# Editing a nanobody against a bacterial S4 domain protein

The target was an RNA-binding S4 domain-containing protein from Gammaproteobacteria, possibly one domain of a longer chain. The site spanned strands, loops and a C-terminal helical region, mixing aromatic side chains with several acidic ones.

Target sequence: MAESVRLDRWLWAARFFKTRRLAVDAIKGGKVDVDGVRAKPARAVRAGNRLLIRKGPQTFEVDVEGLAEQRGPAPQAEALYTETDASVRA

Starting nanobody: EVQLVESGGGLVQPGGSLRLSCAASDYTLRDYNVGWYRQAPGKGREFVAAIVIDDITSYADSVKGRFTISRDNSKNTVYLQMNSLRAEDTAVYYCAARRGGLGSRRYWGQGTQVTVSS

Here is the predicted structure of the unmutated complex.
């Protein structure tokens, strides 16, 4: 299993963005923080990282719990993360 | 309703081992993503390890190679084997279970204390 995955690829694999290009654009637009720090598309993502993802009017806070370099069906994508309780409540 | 009970915590010397258990009262734990999290005094709760659907596992970098998560579906129990324990592993350990993606709630246990002290 890979120990890290590029942020842009991870976001696409986790189905936060429909295409990898959209994930890159969101990251470059300052919409994604990794562990409280504004990230670049090539930022290495590892299990245990906490992401803040601003997507339209909504903001999601998730813990990375799995890594994938390919985009699978929705259940597989959902297994890559858990939304924090605070984020779910919002 | 999913009810989770952690057990197996205790006091152990550095280099020692403990095995934590997270048990549920029914058979649904197999269908859940189950994670272990820990919280040391004065710190936020941090991810330790998870076992997801199809028994795919993941670990925080700080515990890789020392901790192993596993699941025994016949006992509806998830285990965390902790080896080579260090003082920095001292925390309350929580298991949590989740099914679904964004907007899905986690079900938490009450926690079990692990103390690593010489």
């Amino acid at each position: 299993m890979a120990e890290s995955v590029r942020l842009d690829r991870w976001l696409w694999a986790a189905r936060f963005f429909k295409t990898r290009r959209l994930a890159v654009d969101a990251i470059k637009g300052g919409k994604v923080d990794v562990d409280g720090v504004r990230a670049k598309p090539a930022r290495a993502v590892r299990a245990g990282n906490r992401l803040l993802i601003r997507k339209g009017p909504q903001t999601f806070e998730v813990d990375v719990e799995g890594l994938a370099e390919q985009r699978g069906p929705a259940p597989q994508a959902e297994a890559l993360y858990t939304e924090t309780d605070a984020s779910v409540r919002a | 309703e999913v009810q989770l009970v952690e057990s197996g915590g205790g006091l152990v010397q550095p280099g020692g081992s403990l095995r934590l258990s997270c048990a549920a009262s029914d058979y649904t734990l197999r269908d859940y993503n189950v994670g272990w999290y820990r919280q040391a005094p004065g710190k936020g709760r941090e991810f330790v390890a998870a076992i997801v659907i199809d028994d795919i596992t993941s670990y925080a970098d700080s515990v890789k190679g020392r901790f192993t998560i596993s699941r025994d579906n016949s006992k509806n129990t998830v285990y965390l084997q902790m080896n080579s324990l260090r003082a920095e592993d001292t925390a309350v350990y929580y298991c949590a279970a989740r099914r679904g993606g964004l907007g899905s709630r986690r079900y938490w246990g009450q926690g079990t204390q692990v103390t690593v002290s010489s």

All structures and binding outcomes here were predicted from models, not measured. Numbering runs sequentially along each chain rather than by an antibody scheme.

In the starting binder's CDR3, Leu102 lay against target Phe16, Phe60, Tyr81 and Glu83, while Arg98, Gly103 and Arg106 made polar contacts nearby. From CDR2, Val52 met target Ala79 and Ser58 bonded to the backbone of target Glu65. Framework residues Tyr37, Phe47, Asp61 and Trp108 also reached the target.

Every edit was to the binder, and each mutant was built on and compared with the incumbent, the best design so far.

## Ile56 to Ala, Ser58 to Gly, Ser104 to Ile

This mutant was predicted to be a far worse binder than the starting design, and no reliable complex emerged. Ser58 had hydrogen-bonded to the backbone of target Glu65, whereas Ile56 and Ser104 had contributed little. Losing that hydroxyl may have mattered, but the edits could not be separated.

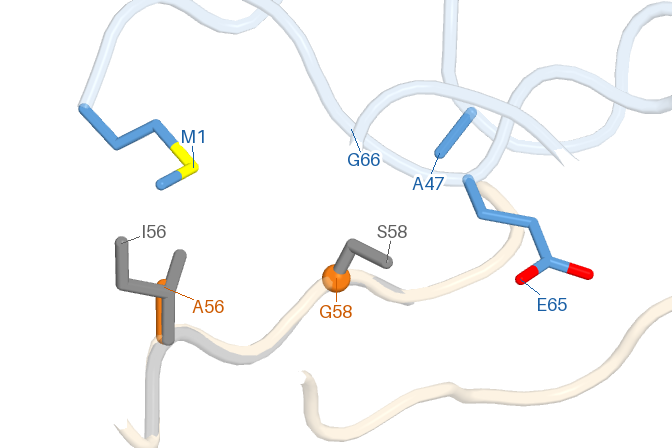
Ser58 to Gly and Ile56 to Ala, overlaid on the earlier pose near target Ala47, Glu65 and Gly66, with old side chains gray, new ones orange and target residues blue. In every panel, a dashed line is a polar contact in that particular model; the text counts only contacts that most of the models share.

## Asp54 to Lys, Gly101 to Ala

This pair was one to drop, with far worse predicted binding. Asp54 had lacked a steady partner, and Gly101 had only grazed target Glu78 and Tyr81. Such light contacts did not explain why the mutant could not be placed confidently.

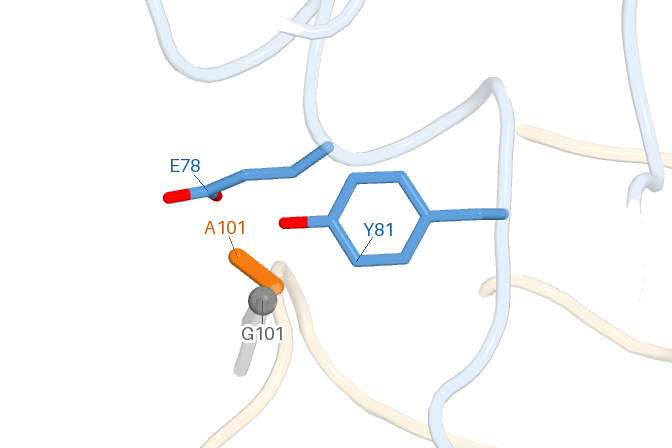
Gly101 to Ala, overlaid on the earlier pose beside target Glu78 and Tyr81.

## Tyr59 to Phe

Predicted binding stayed about level with Phe59, so the incumbent stood. Removing the hydroxyl from this CDR2 residue cost only a faint touch on target Ala47, which apparently mattered little.

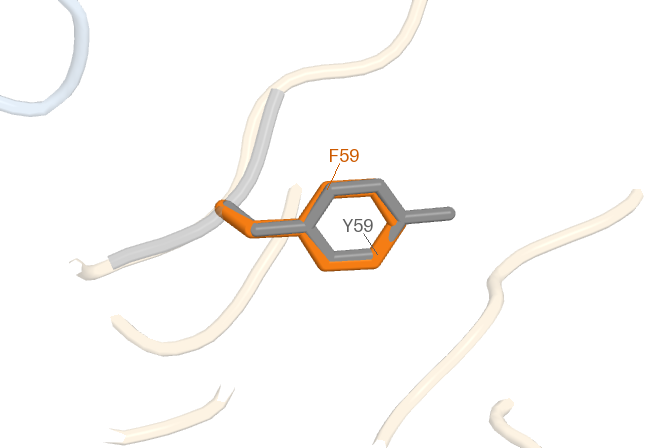
Tyr59 to Phe, with the old binder overlaid on the new pose and no target residue close enough to draw.

## Ile53 to Ser, Gly101 to Ala

In the modelled complex, this mutant bound far less favorably than the incumbent and had no dependable pose. Ile53 in CDR2 had made no lasting contact, and Gly101 had just brushed the target, so the contacts offered no clear cause.

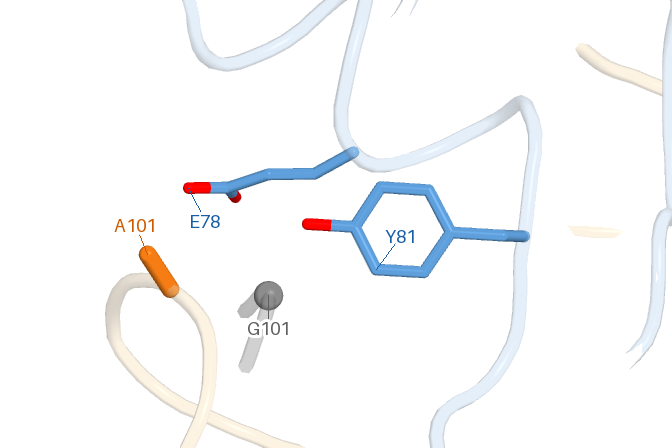
Gly101 to Ala beside target Glu78 and Tyr81.

## Leu102 to Phe

The Phe102 mutant was predicted to be a far worse binder, with no convincing placement. Leucine had nestled among target Phe16, Phe60, Tyr81 and Glu83. Phenylalanine is also hydrophobic but larger and flat, suggesting that this patch selected for shape as well as greasiness.

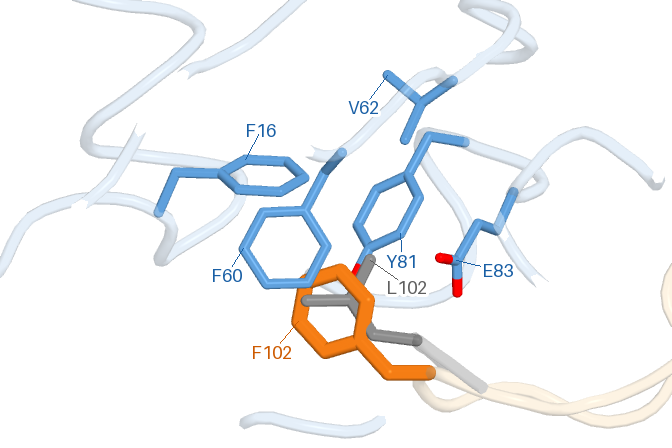
Leu102 to Phe among target Phe16, Phe60, Val62, Tyr81 and Glu83.

## Asp54 to Lys, Ser58 to Asn

This pair was a keeper, predicted to bind better, and it became the incumbent. Where Ser58 had bonded to the backbone of target Glu65, Asn58 rested against Glu65 and Gly66 and hydrogen-bonded to the backbone of target Ala79. The longer amide plausibly bridged the two segments. Position 54 still had no steady contact, although swapping negative charge for positive could have suited the acidic site.

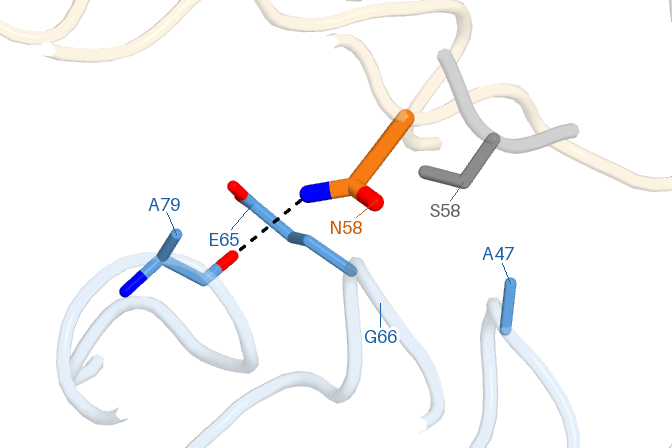
Ser58 to Asn with target Ala47, Glu65, Gly66 and Ala79.

## Gly101 to Tyr, Leu102 to Ser

Predicted binding fell sharply with these edits, leaving no trustworthy pose. Serine removed the hydrocarbon that had covered the target's aromatic patch, while tyrosine added bulk where glycine had skimmed target Glu78 and Tyr81. Either could have been responsible.

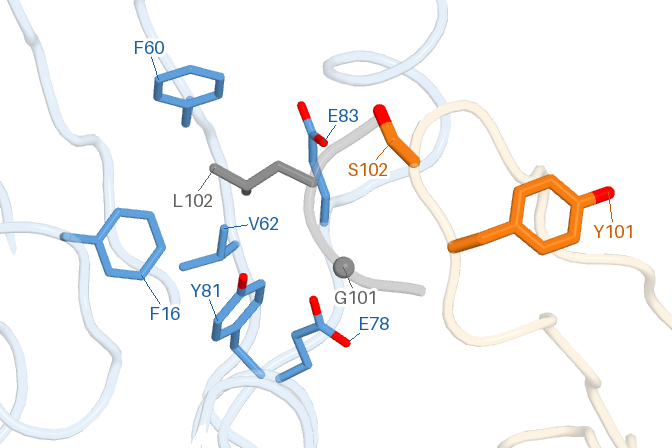
Leu102 to Ser and Gly101 to Tyr, overlaid on the earlier pose near target Phe16, Phe60, Glu78 and Tyr81.

## Gly103 to Glu

Modelled with the target, the Glu103 mutant bound far less favorably and could not be positioned reliably. Gly103 had hydrogen-bonded through its backbone to target Glu83. The loop may have needed glycine's flexibility, and a carboxylate beside Glu83 probably added repulsion.

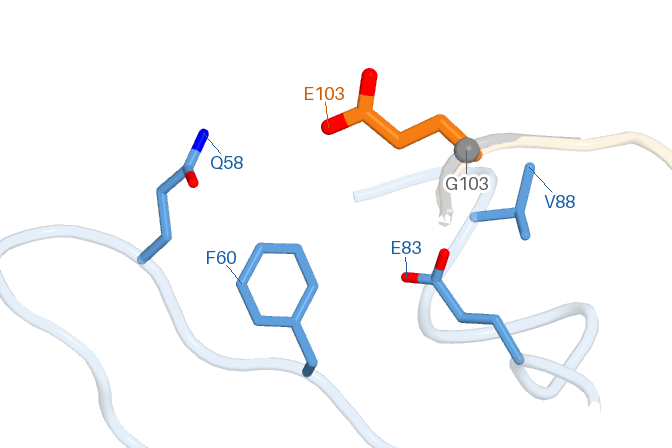
Gly103 to Glu near target Gln58, Phe60, Glu83 and Val88.

## Arg105 to Gln

The Gln105 mutant was predicted to be about as good a binder as the incumbent, which stayed. Both side chains only grazed target Val88, consistent with a position at the rim of the interface.

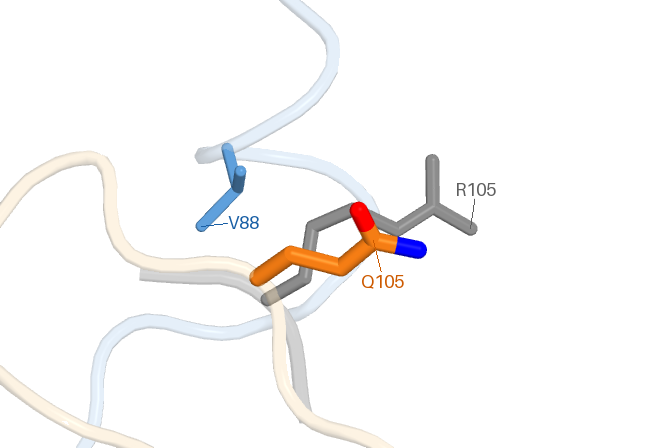
Arg105 to Gln beside target Val88.

## Ser104 to Asp

Asp104 brought no real gain or loss in predicted binding and was not kept. Serine had lightly touched target Glu83 and Val88, and aspartate brushed only Val88, so little seemed to be at stake.

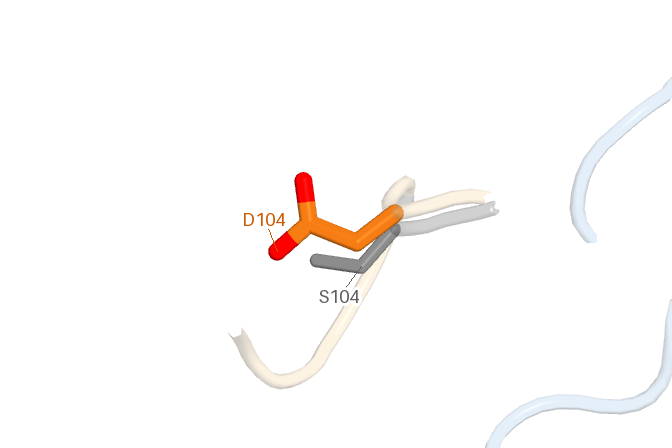
Ser104 to Asp, with no target residue near enough to draw.

## Val52 to Trp, Ser104 to Glu, Arg106 to Glu

Computed binding dropped steeply with this trio, and no credible complex formed. Arg106 had leaned on target Thr82 and formed a salt bridge with Asp85, which glutamate would be expected to repel. Tryptophan might also have crowded target Ala79, where Val52 had sat, but no edit was isolated.

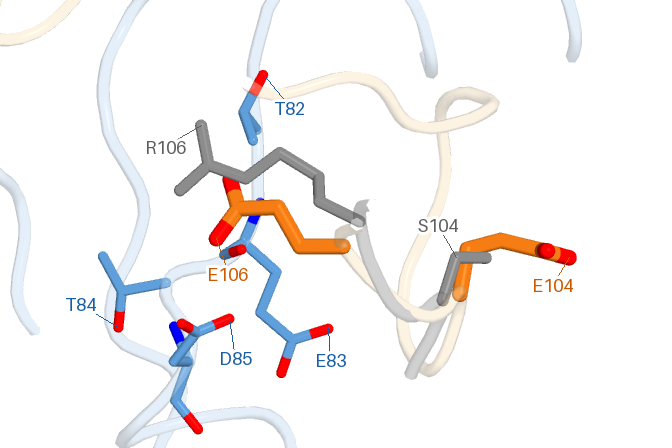
Arg106 to Glu and Ser104 to Glu near target Thr82, Glu83, Thr84 and Asp85.

## Leu102 to Asn, Gly103 to Arg, Arg106 to Glu

In the models, this mutant bound far less favorably and its placement was uncertain. It altered three CDR3 contact points at once: the leucine on the aromatic patch, the glycine bonded to target Glu83 and the arginine paired with target Asp85.

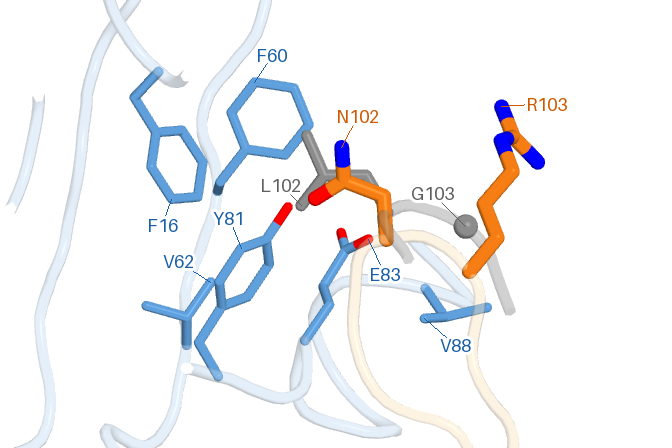
Leu102 to Asn and Gly103 to Arg near target Phe16, Phe60, Tyr81 and Glu83.

## Leu102 to Asn, Ser104 to Asp

This mutant was predicted to be a far worse binder, again without a reliable pose. Asp104 alone had been neutral on the same incumbent, which pointed to Asn102. Asparagine is close to leucine in size, but burying its amide against target Phe16 and Phe60 would likely be costly.

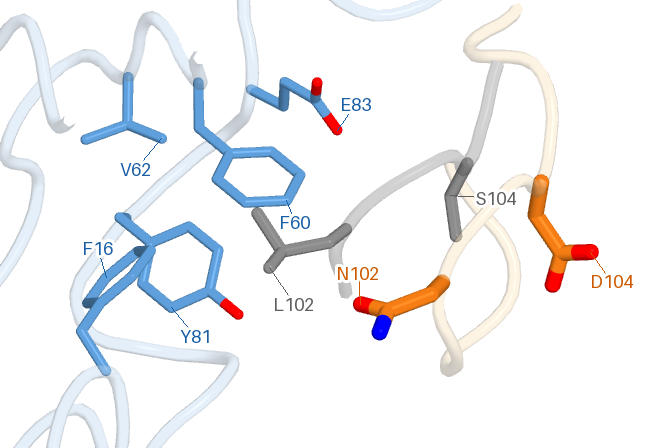
Leu102 to Asn and Ser104 to Asp, overlaid on the earlier pose near target Phe16, Phe60, Tyr81 and Glu83.

## Val52 to His, Ile53 to Ser, Gly101 to Ala

This trio was worth keeping, with better predicted binding, and became the incumbent. Val52 had reached only target Ala79, but His52 lay against Pro75, Glu78 and Ala79 and hydrogen-bonded to Glu78. An imidazole offers both a flat face and a donor, which plausibly suited this helix. Ala101 settled against target Glu78 and Tyr81, while Ser53 had no steady partner.

Elsewhere, binder Lys54 gained contact with target Pro75, and binder Ile56 with Pro75 and Gln76. Binder Arg98 lost its bonds to the target backbone at Glu78 and Tyr81, along with its packing against Thr82. Ser53 and Ala101 had fared badly on the starting design, so their effect apparently depended on His52, the inherited Lys54 and Asn58, or both.

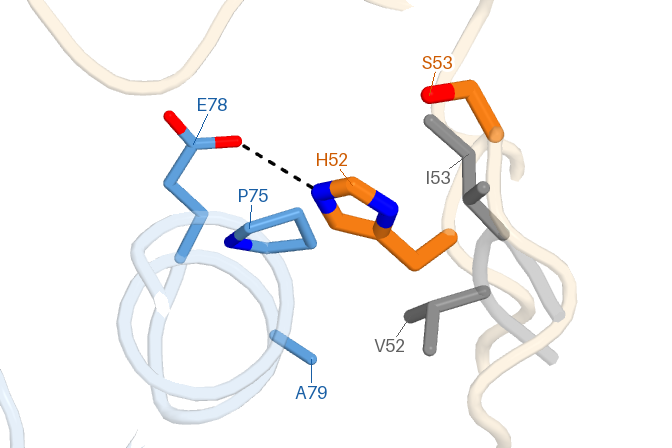
Val52 to His and Ile53 to Ser with target Pro75, Glu78 and Ala79.

## Ile56 to Val, Leu102 to Phe, Gly103 to Arg

Predicted binding dropped with these edits. Arg103 formed a salt bridge with target Glu83, lay against Phe60 and bonded to the backbone of Thr59 and Ser87. However, binder Phe102 lost its hold on the aromatic patch, and Val56 kept target Ala79 but lost Pro75 and Gln76. Binder Ala101 also lost its packing, and Arg98 its bond to target Thr82. The new contacts apparently did not make up for the losses.

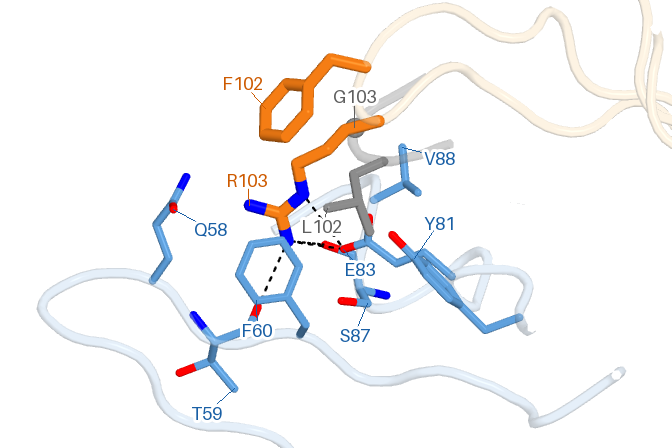
Gly103 to Arg and Leu102 to Phe near target Thr59, Phe60, Tyr81, Glu83 and Ser87.

## Arg105 to Gln, on the His52 background

In the modelled complex, the Gln105 mutant now bound more favorably, and it became the incumbent. Position 105 merely brushed target Val88 before and after, so the contacts did not explain why a previously neutral edit helped here.

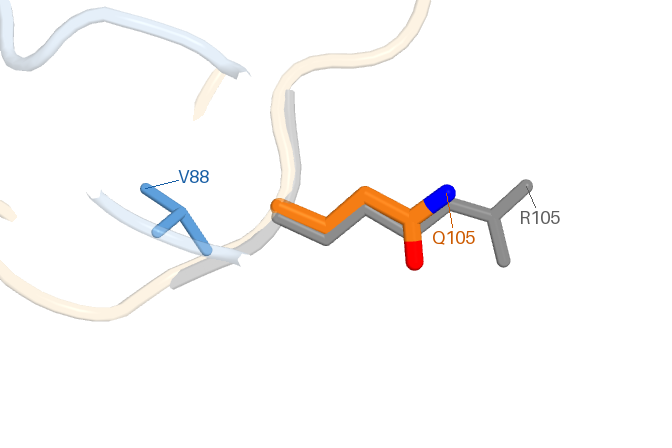
Arg105 to Gln next to target Val88.

## Ala101 to Gly, Gln105 to Glu, Arg106 to Ser

This mutant was predicted to be a worse binder than the incumbent. Glu105 gained packing against target Val88 and a salt bridge with Arg89, but Ser106 replaced the salt bridge to target Asp85 with a backbone hydrogen bond, and Gly101 only skimmed target Glu78 and Tyr81. Binder His52 added a bond to the backbone of target Pro75, while Arg98 traded contacts with target Glu83 for packing on Thr82. The lost methyl and Asp85 pairing may have outweighed the gains.

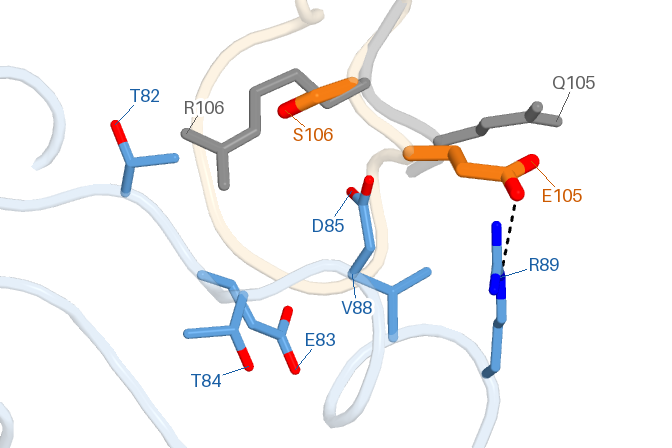
Arg106 to Ser and Gln105 to Glu near target Thr82, Asp85, Val88 and Arg89.

## Ile56 to Leu

Leu56 was one to discard, predicted to bind far worse. Like isoleucine, it met target Pro75, Gln76 and Ala79. Farther away, binder Ala101 gained a backbone bond with target Glu83, and binder Leu102 lost contact with target Phe16. The altered branching may have shifted the binder's seating, though these small changes hardly explained so large a drop.

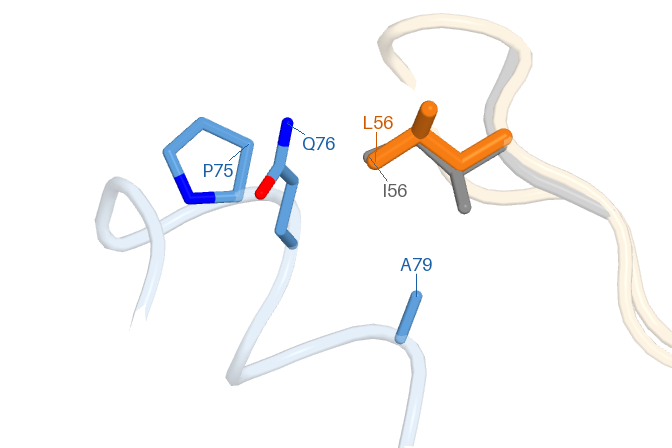
Ile56 to Leu against target Pro75, Gln76 and Ala79.

## Asn58 to Arg, Leu102 to Thr

Predicted binding plunged with this pair, and no dependable pose remained. Asn58 had spanned target Glu65, Gly66 and Ala79, where arginine may have been too long. Threonine, smaller and more polar than leucine, probably covered the aromatic patch poorly. Neither edit was tested alone.

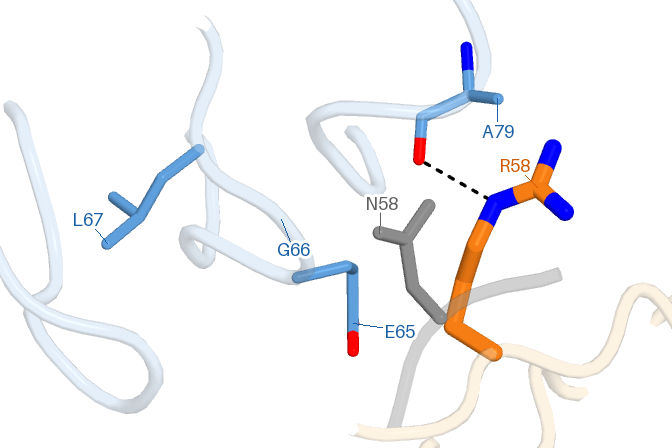
Asn58 to Arg near target Glu65, Gly66, Leu67 and Ala79.

## The overall best design

The best design carried Val52 to His, Ile53 to Ser, Asp54 to Lys, Ser58 to Asn, Gly101 to Ala and Arg105 to Gln. It was predicted to bind far better than the start, with a confidently modelled interface.

Final sequence: EVQLVESGGGLVQPGGSLRLSCAASDYTLRDYNVGWYRQAPGKGREFVAAIHSKDITNYADSVKGRFTISRDNSKNTVYLQMNSLRAEDTAVYYCAARRGALGSQRYWGQGTQVTVSS

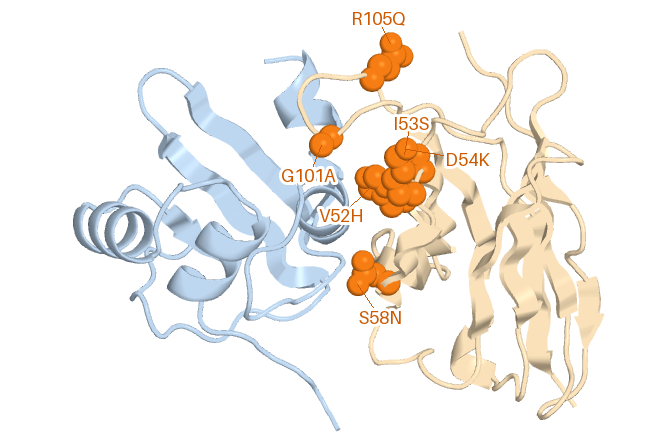
The whole final complex, with the target pale blue, the binder pale orange and side chains that differ from the start as orange spheres.

## What this target wants from a binder

In CDR3, the predictions favored leucine at 102 against target Phe16, Phe60 and Tyr81, glycine at 103 bonding to target Glu83, and arginine at 106 opposite target Asp85. Binder Arg98 supplied hydrogen bonds to target Thr82 and Glu83, while framework Tyr37 and Trp108 bonded to target Glu65 and Asp85 respectively.

Around the target helix from Pro75 to Ala79, they favored isoleucine at binder position 56, plus side chains able both to pack and to hydrogen-bond: histidine at 52 and asparagine at 58. Those two arrived with other edits, so their individual worth remained an inference. Binder Ala101 and Gln105 depended on background, and positions 59 and 104 each tolerated a modest edit.

The predictions argued against aromatic or polar replacements for binder Leu102, charged residues at 103 and removing Arg106, although much of that evidence came from combined edits. Even conservative swaps deserved caution, since Leu102 to Phe and Ile56 to Leu each sharply reduced predicted binding on its own.